The target is a type II toxin-antitoxin system RelE/ParE family toxin from Lachnospiraceae.

Target sequence: MKRVEYSQLVKRKLLNLKMYIIEKYGEKKAKEIMTSITDRVDLLGSNEESGVSISRMYDIETDYWYIFTNHNYFIYRIEEQKVFIVQMFNEKEDFMMKLFGISGRTQESIDYWGE

Starting minibinder sequence: MTEKQKEKADELIDQIEKSAPSDAVEMIEQVREVLGIEFDEEKIDELGELAAAVRGGEGLDKKAMARLAELLLDLYYEIDKALQ

A model of the two together, with the target as the first chain:
């Protein structure tokens, strides 16, 4: 079992998300959602290949993976001693645009989701 | 690393994240200066070439665009390691 480590950026985004949910839906809902997120992300410590391989999805040689939970994508890298959560994007943010600077989703993603 | 350096790096990272990848090269140089760290020069050169091609239009296929994103993720990873 590897530890799951969050980047400073992801920690900041998670705190901002928690504060947003508290304001809109209350503290109980925020605790529920944040716990659901961290439970899913922390599961990568015992099942690091449970996400989507970006290498396989986009046919490139890369060490990066992602999972999707609670309306957010979490981009991660598998290391010898840890799973490192590098970046986080909300589902309405086009993470392909945020990371790659291209508009829209790949043709495979579009075909799969019916865009 | 001082707290002021860390705060300045966090601001630059946020700007990079909000910018088009084609603008990231100049901001990467600022991050290197603030943190006093070395990134792989070949990766920096490759990032610059891919970013310039994106700004020039239809020069990149799907695979090249994914490579650009990999390089940006590598940059974020190295920056985070330096901040710890």
């Amino acid at each position: 079992m590897k530890r799951v480590e969050y980047s400073q950026l992801v920690k900041r985004k998670l705190l901002n998300l928690k504060m947003y949910i508290i304001e809109k839906y209350g503290e109980k809902k925020a605790k529920e959602i944040m716990t659901s997120i961290t439970d899913r992300v922390d599961l990568l410590g015992s099942n690091e290949e449970s996400g989507v391989s970006i290498s396989r999805m986009y046919d490139i040689e890369t060490d990066y993976w992602y999972i999707f939970t609670n309306h957010n994508y979490f981009i991660y890298r598998i290391e010898e001693q840890k799973v490192f959560i590098v970046q986080m994007f909300n589902e309405k943010e086009d993470f392909m645009m945020k990371l790659f600077g291209i508009s829209g989703r790949t043709q495979e993603s579009i075909d799969y989701w019916g865009e | 690393m001082t707290e002021k350096q860390k705060e300045k790096a966090d601001e630059l990272i946020d700007q990079i994240e909000k910018s088009a990848p084609s603008d990231a090269v100049e901001m990467i140089e600022q991050v290197r200066e603030v943190l006093g760290i070395e990134f792989d020069e070949e990766k920096i050169d490759e990032l610059g070439e891919l970013a310039a091609a994106v700004r020039g239009g239809e020069g990149l296929d799907k695979k090249a665009m994914a490579r650009l994103a990999e390089l940006l993720l590598d940059l974020y990873y190295e920056i985070d390691k330096a901040l710890q």

All structures and binding outcomes here are computed predictions, with no experimental backing.

## Variant 1

With K62R, D74G and D80E, predicted engagement of the target wanes. In the starting design, our reference, binder D74 hydrogen-bonds to target Y64 and forms a salt bridge with target R77. Glycine has no side chain for either job and may loosen helix 4, but the variant has no reliable pose in which to check this.

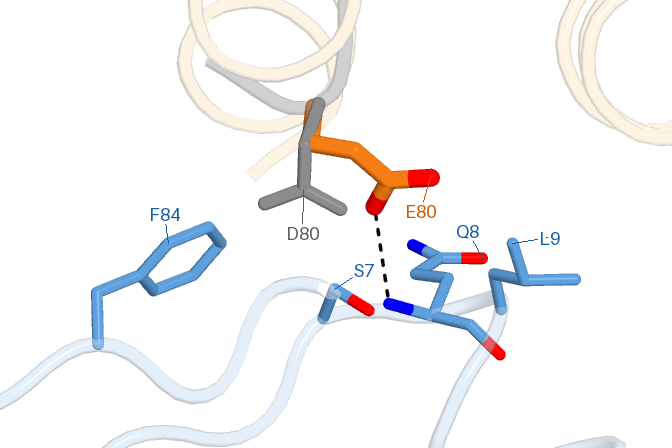
Binder change D80E, with the old side chain in gray, the new one in orange, and target S7, Q8, L9 and F84 in blue. Only one of the repeated predictions is pictured each time, with dashes for its possible hydrogen bonds; only those that persist from model to model count as bonds in the text.

## Variant 2

D10E, A66E, L73Y and D80E are together predicted to weaken binding. In the reference, binder A66 lies against target I60 and F100, and binder L73 against target Y64, I75 and L99. The new pose is uncertain, but a carboxylate and a bulky phenol plausibly suit these greasy surfaces poorly.

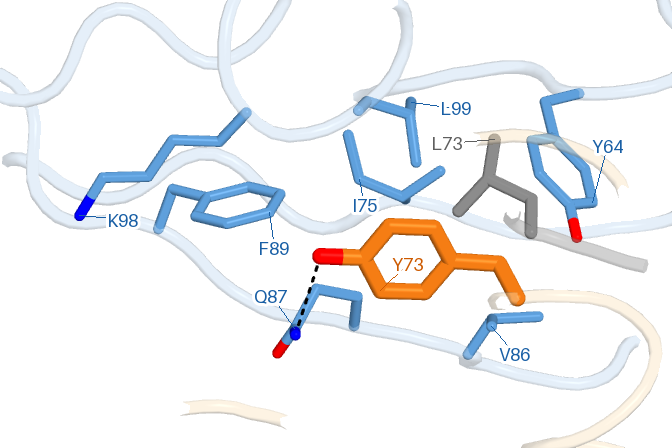
Binder change L73Y among target Y64, I75, V86 and L99.

## Variant 3

The thing to know about P21M, M65Y, A66E and D80E is that they weaken the modelled interaction. Binder M65 and A66 both rest on target F100 in the reference, so the changes would bring a ring and a charge to one hydrophobic patch. Without a trustworthy pose, that explanation stays tentative.

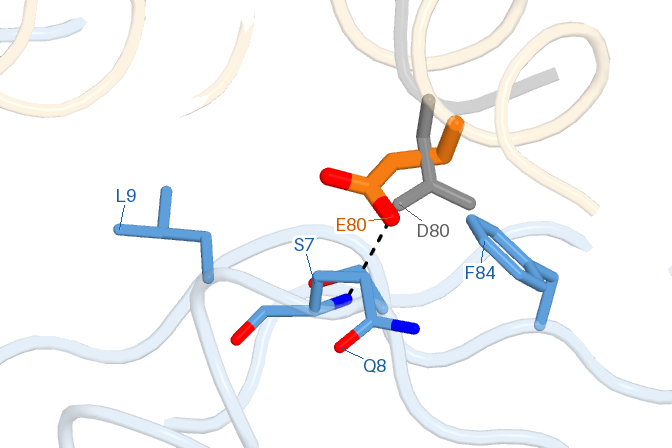
Binder change D80E beside target S7, Q8, L9 and F84.

## Variant 4

Introducing A66E, A69P, D74S and Y77R lowers the predicted affinity. No convincing pose emerges, and there are several suspects. Proline probably distorts helix 4 where binder A69 meets target L99 and F100, while Y77R puts a positive charge near target R77 just as D74S removes that arginine's acidic partner.

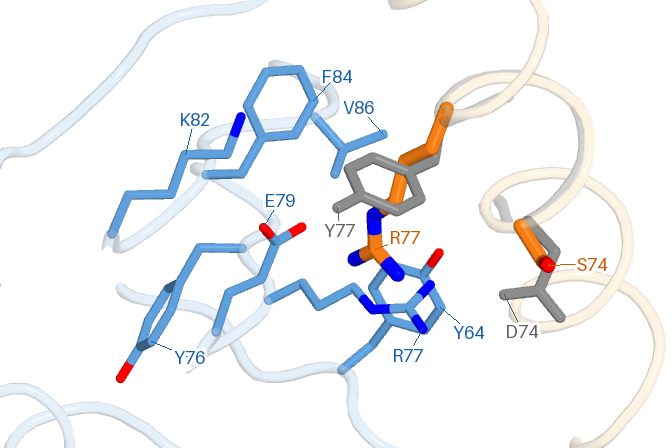
Binder changes Y77R and D74S, laid onto the reference pose, with target Y64, R77, E79 and F84.

## Variant 5

With D10E and E17D, modelled engagement intensifies. On helix 1, binder D17 keeps the glutamate's salt bridge to target K13 and hydrogen bond to target Q87, and also settles against target L9. Binder residue 10 only grazes target R12 before and after, so a snugger fit of the shorter acid at 17 is the likelier cause. Both changes pass into the new reference.

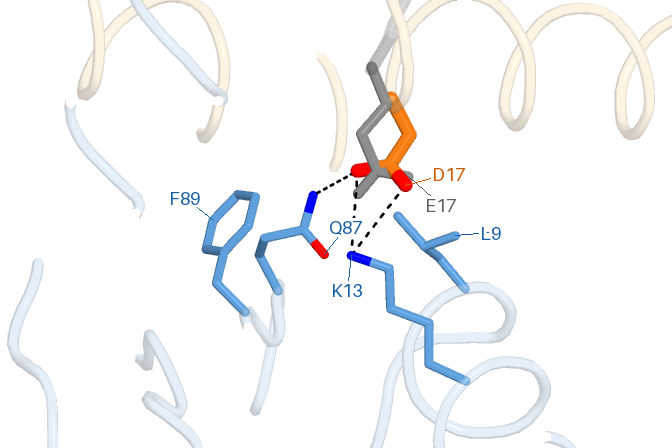
Binder change E17D with target L9, K13, Q87 and F89.

## Variant 6

K18R and L72V are predicted to leave binding about the same. Binder R18 picks up a glancing contact with target K98, and binder V72 gives up one with target L99. Both positions seem peripheral, and neither change is kept.

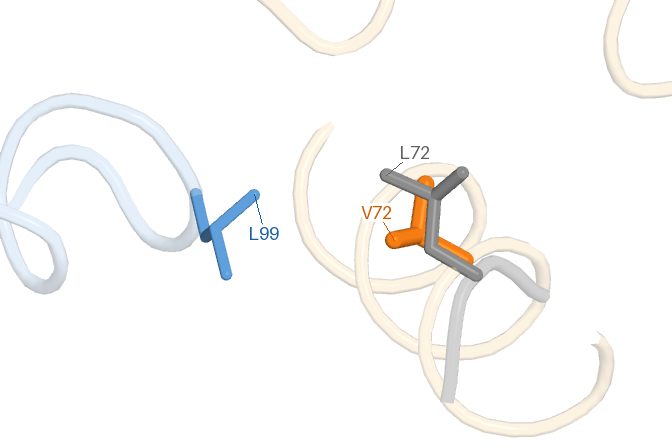
Binder change L72V near target L99.

## Variant 7

The point about D17Y, S19R and K62E is that they weaken the computed interaction. Tyrosine cannot reproduce the salt bridge from binder D17 to target K13, and K62E reverses a charge beside target Y58. Either could matter, but the binder cannot be placed with confidence.

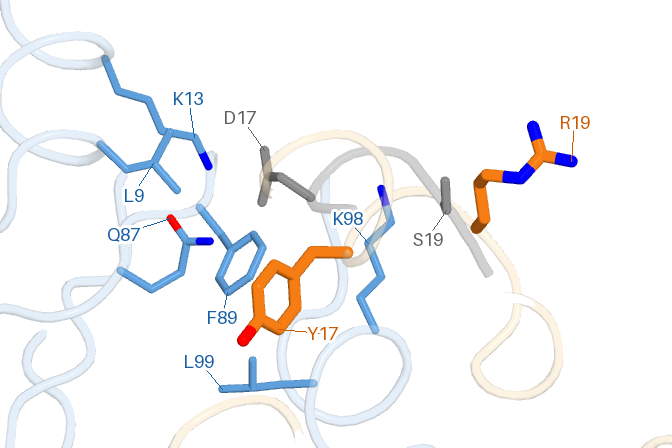
Binder changes D17Y and S19R with target L9, K13, Q87 and K98.

## Variant 8

Introducing V54I, K62V and M65T sharply lowers the expected affinity. In the reference, binder K62 leans on target Y58, binder M65 brushes target F100, and binder V54 makes no lasting contact. These modest contacts hardly explain the drop, and the new pose is unreliable. Perhaps the β-branched valine and threonine destabilize helix 4.

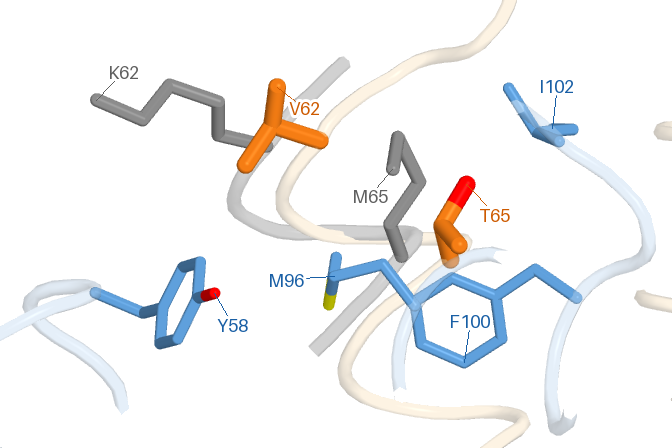
Binder changes K62V and M65T, laid onto the reference pose, with target Y58, M96, F100 and I102.

## Variant 9

With I37V, E70T and Y76Q, predicted engagement intensifies greatly, making this the reference. Binder T70 still hydrogen-bonds to target T62 and lies against target Y64, but without bringing a negative charge near target E61 and D63, which may be the benefit.

Binder Q76 gives up the tyrosine's packing on target L9 and only skims target V86 and Q87, while binder V37 stays off the interface. Elsewhere, binder K62 gains a hydrogen bond to the backbone of target D59 and packing against target I60. The three changes share the credit.

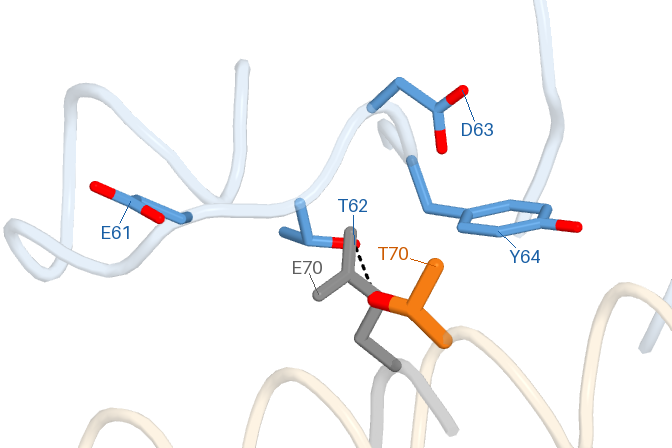
Binder change E70T with target E61, T62, D63 and Y64.

## Variant 10

K62R, D74E and Y77S are predicted to weaken binding. Binder E74 keeps its charge, still close to target D63, yet loses the bonds to target Y64 and R77, which suggests that the acid's length matters. Binder S77 keeps contact with target F84 but loses target K82, and binder R62 trades the backbone bond to target D59 for contact with target I102.

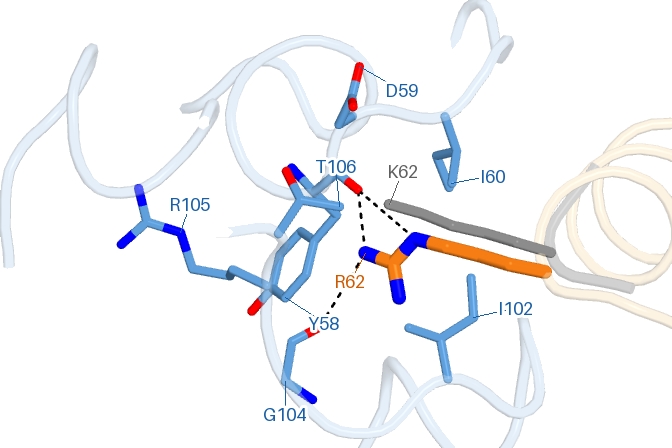
Binder change K62R with target Y58, D59, I60 and I102.

## Variant 11

The thing to know about P21H and D80A is that they weaken the predicted interaction. Binder A80 still sits against target S7 and F84 but cannot make the aspartate's hydrogen bond to the backbone of target Q8. That is the clearest loss, although replacing the marginally contacting proline could also affect the binder's helix 2.

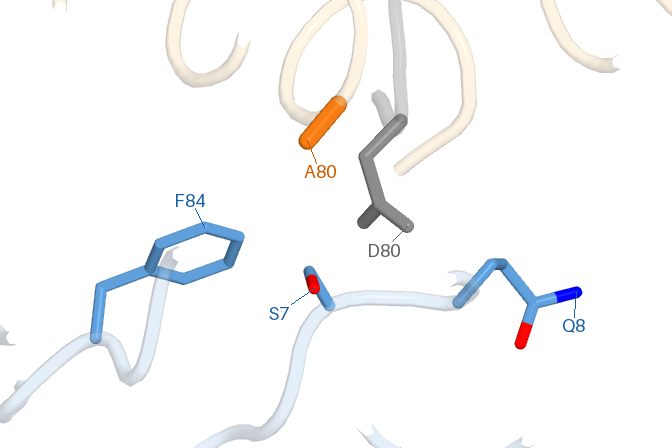
Binder change D80A with target S7, Q8 and F84.

## Variant 12

Introducing K18Y, K62I, A66L and D74M greatly lowers the modelled affinity. The binder shifts and gains hydrophobic contacts, its Y18 on target F89 and F95 and its L66 on a wider patch around target I60. However, the polar bonds of binder K62 and D74 disappear, and the unchanged binder D17 loses target L9, K13 and Q87. Extra greasy contact apparently does not repay those anchors.

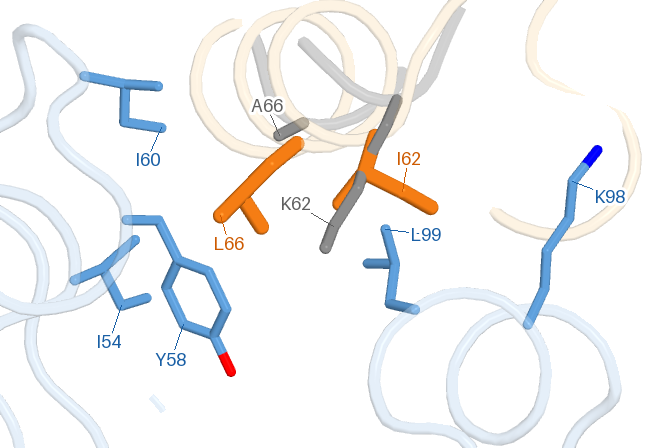
Binder changes A66L and K62I, with the old binder laid onto the new pose, beside target I54, Y58, I60 and L99.

## Variant 13

With K18Q and P21Q, computed engagement wanes. Binder Q21 gains a hydrogen bond to the backbone of target L99, and binder residue 18 has no stable contact either way, so the contacts do not explain the result. Proline may help shape the binder here.

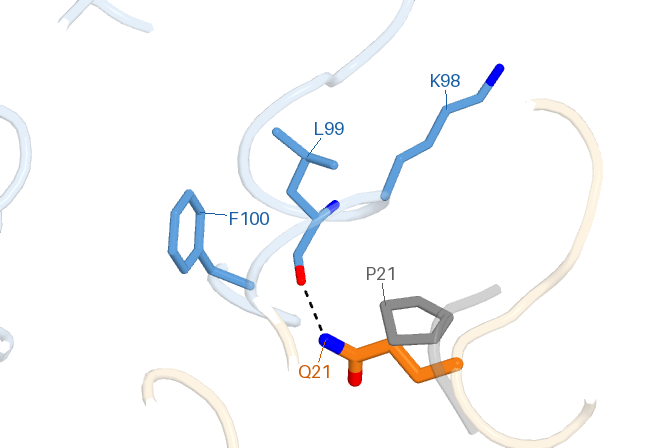
Binder change P21Q with target K98, L99 and F100.

## Variant 14

D14I and L73H are predicted to weaken binding severely. Isoleucine cannot form the salt bridge between binder D14 and target R12, and histidine puts a polar ring where binder L73 nestles among target Y64, V86 and L99. Both are plausible costs, though there is no dependable pose to inspect.

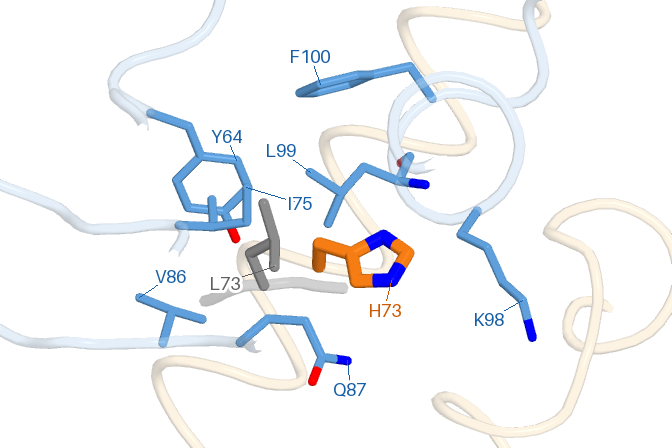
Binder change L73H among target Y64, I75, V86 and L99.

## Variant 15

The point about A20D, V34L, V54L and R55K is that they strengthen the modelled interaction, and all four enter the reference. None has a persistent target contact, and binder K62 even loses its bond to target D59, so the contacts offer no explanation. The leucines might improve the binder's own packing, or its D20 might feel the charge of target K98 at a distance.

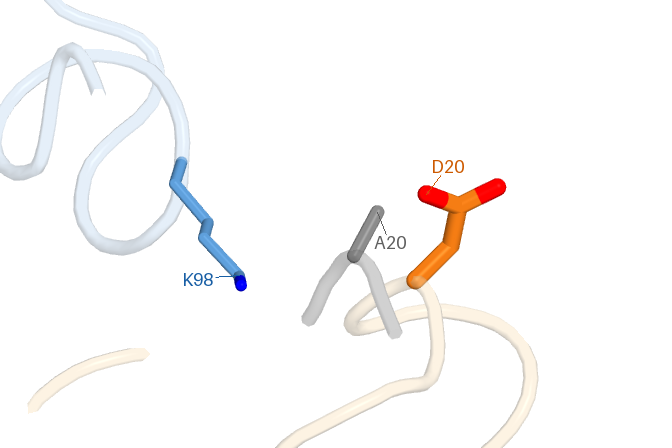
Binder change A20D with target K98.

## Variant 16

Introducing I13F, A69G, D74V and Q76L lowers the predicted affinity steeply. Binder V74 touches target Y64 but loses the hydrogen bonds to it and the salt bridge to target R77. Binder G69 scarcely reaches target L99 and F100, where the alanine methyl rested. The binder's A66 also loses target I60, and its T70 the bond to target T62, suggesting that helix 4 seats less well.

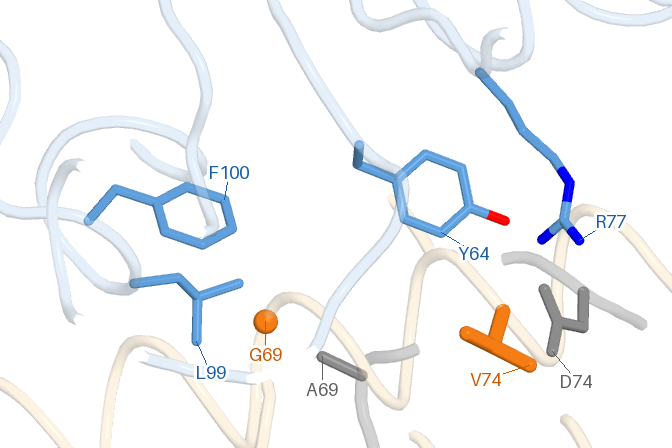
Binder changes A69G and D74V with target Y64, R77, L99 and F100.

## Variant 17

With K55R and T70E, both returns to starting residues, predicted engagement falls off sharply. Binder E70 lies against target T62 and Y64 but lacks the threonine's hydrogen bond to T62. Since binder residue 55 stays off the interface, position 70 is the probable cause, in agreement with variant 9. The starting glutamate did make that bond, so threonine's advantage may lie as much in being small and neutral beside an acidic loop.

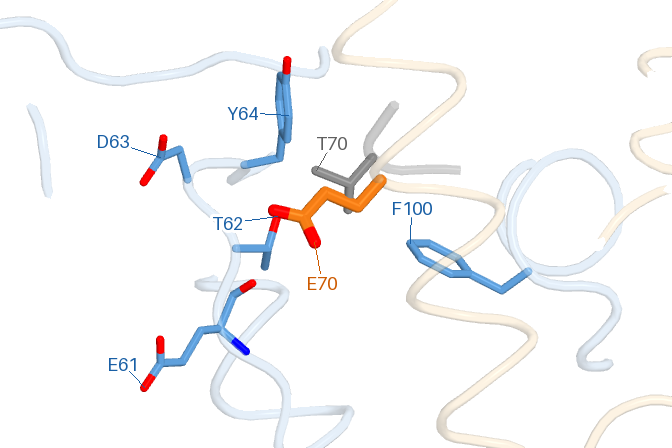
Binder change T70E with target E61, T62, D63 and Y64.

## Variant 18

D14Y and D17W are predicted to weaken binding greatly. Binder Y14 loses the salt bridge to target R12 and finds nothing in its place. Binder W17 reaches target F89, F95 and L99 but abandons target L9, K13, Q87 and K98. The basic face of this target helix seems to need acids more than the nearby hydrophobic patch needs covering.

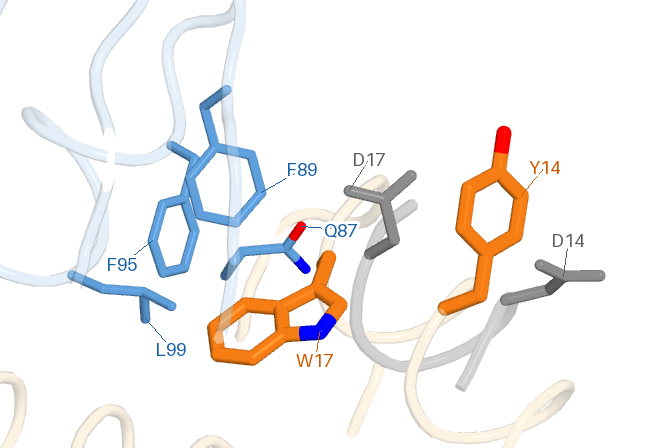
Binder changes D17W and D14Y, with the old binder laid onto the new pose, beside target Q87, F89, F95 and L99.

## Variant 19

The thing to know about A69M, D74L, Q76Y and Y77D is that they severely weaken the computed interaction. Binder D77 takes over a hydrogen bond to target Y64 and the salt bridge to target R77, which binder L74 cannot make. But the pose shifts: binder M69 loses target L99, binder D17 loses target L9 and Q87, and binder D80 leaves target F84. Moving the acid a helical turn along may preserve its partners at the expense of the overall fit.

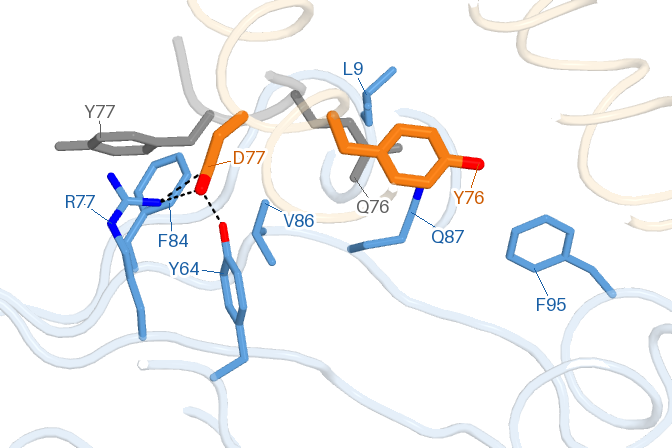
Binder changes Y77D and Q76Y with target L9, Y64, R77, V86 and Q87.

## The final design

The best design is variant 15, predicted to bind far better than the start and with a confidently modelled interface. It carries D10E, E17D, A20D, V34L, I37V, V54L, R55K, E70T and Y76Q.

Final sequence: MTEKQKEKAEELIDQIDKSDPSDAVEMIEQVRELLGVEFDEEKIDELGELAAALKGGEGLDKKAMARLATLLLDLQYEIDKALQ

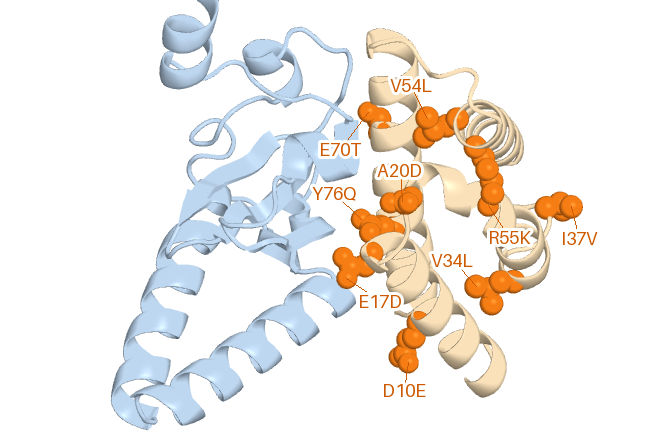
The whole final complex, with the target in pale blue, the binder in pale orange, and side chains that differ from the start as orange spheres.

## What the target wants

Because every variant combines changes, the preferences at single positions are inferences. On helix 1, the predictions favor short acids, with binder D14 and D17 paired to target R12 and K13, and binder I13 against target L9.

On helix 4, they favor alanines at 66 and 69 and leucine at 73 against the hydrophobic surface of target I60, Y64, L99 and F100, flanked by binder M65 on target F100 and the ring of binder Y77 on target F84. Polar anchors run along the same helix: binder K62 to the backbone of target Y58, a small neutral T70 to target T62, binder D74 to target Y64 and R77, and binder D80 to the backbone of target Q8.

Every variant that replaces binder D74 fares worse, even with glutamate. The predictions also disfavor charge or bulk at binder position 66, departures from alanine at 69, polar rings at 73, glutamate at 70 and loss of the proline at 21. Above all, they favor keeping the salt bridges and hydrogen bonds in place over trading them for more hydrophobic contact.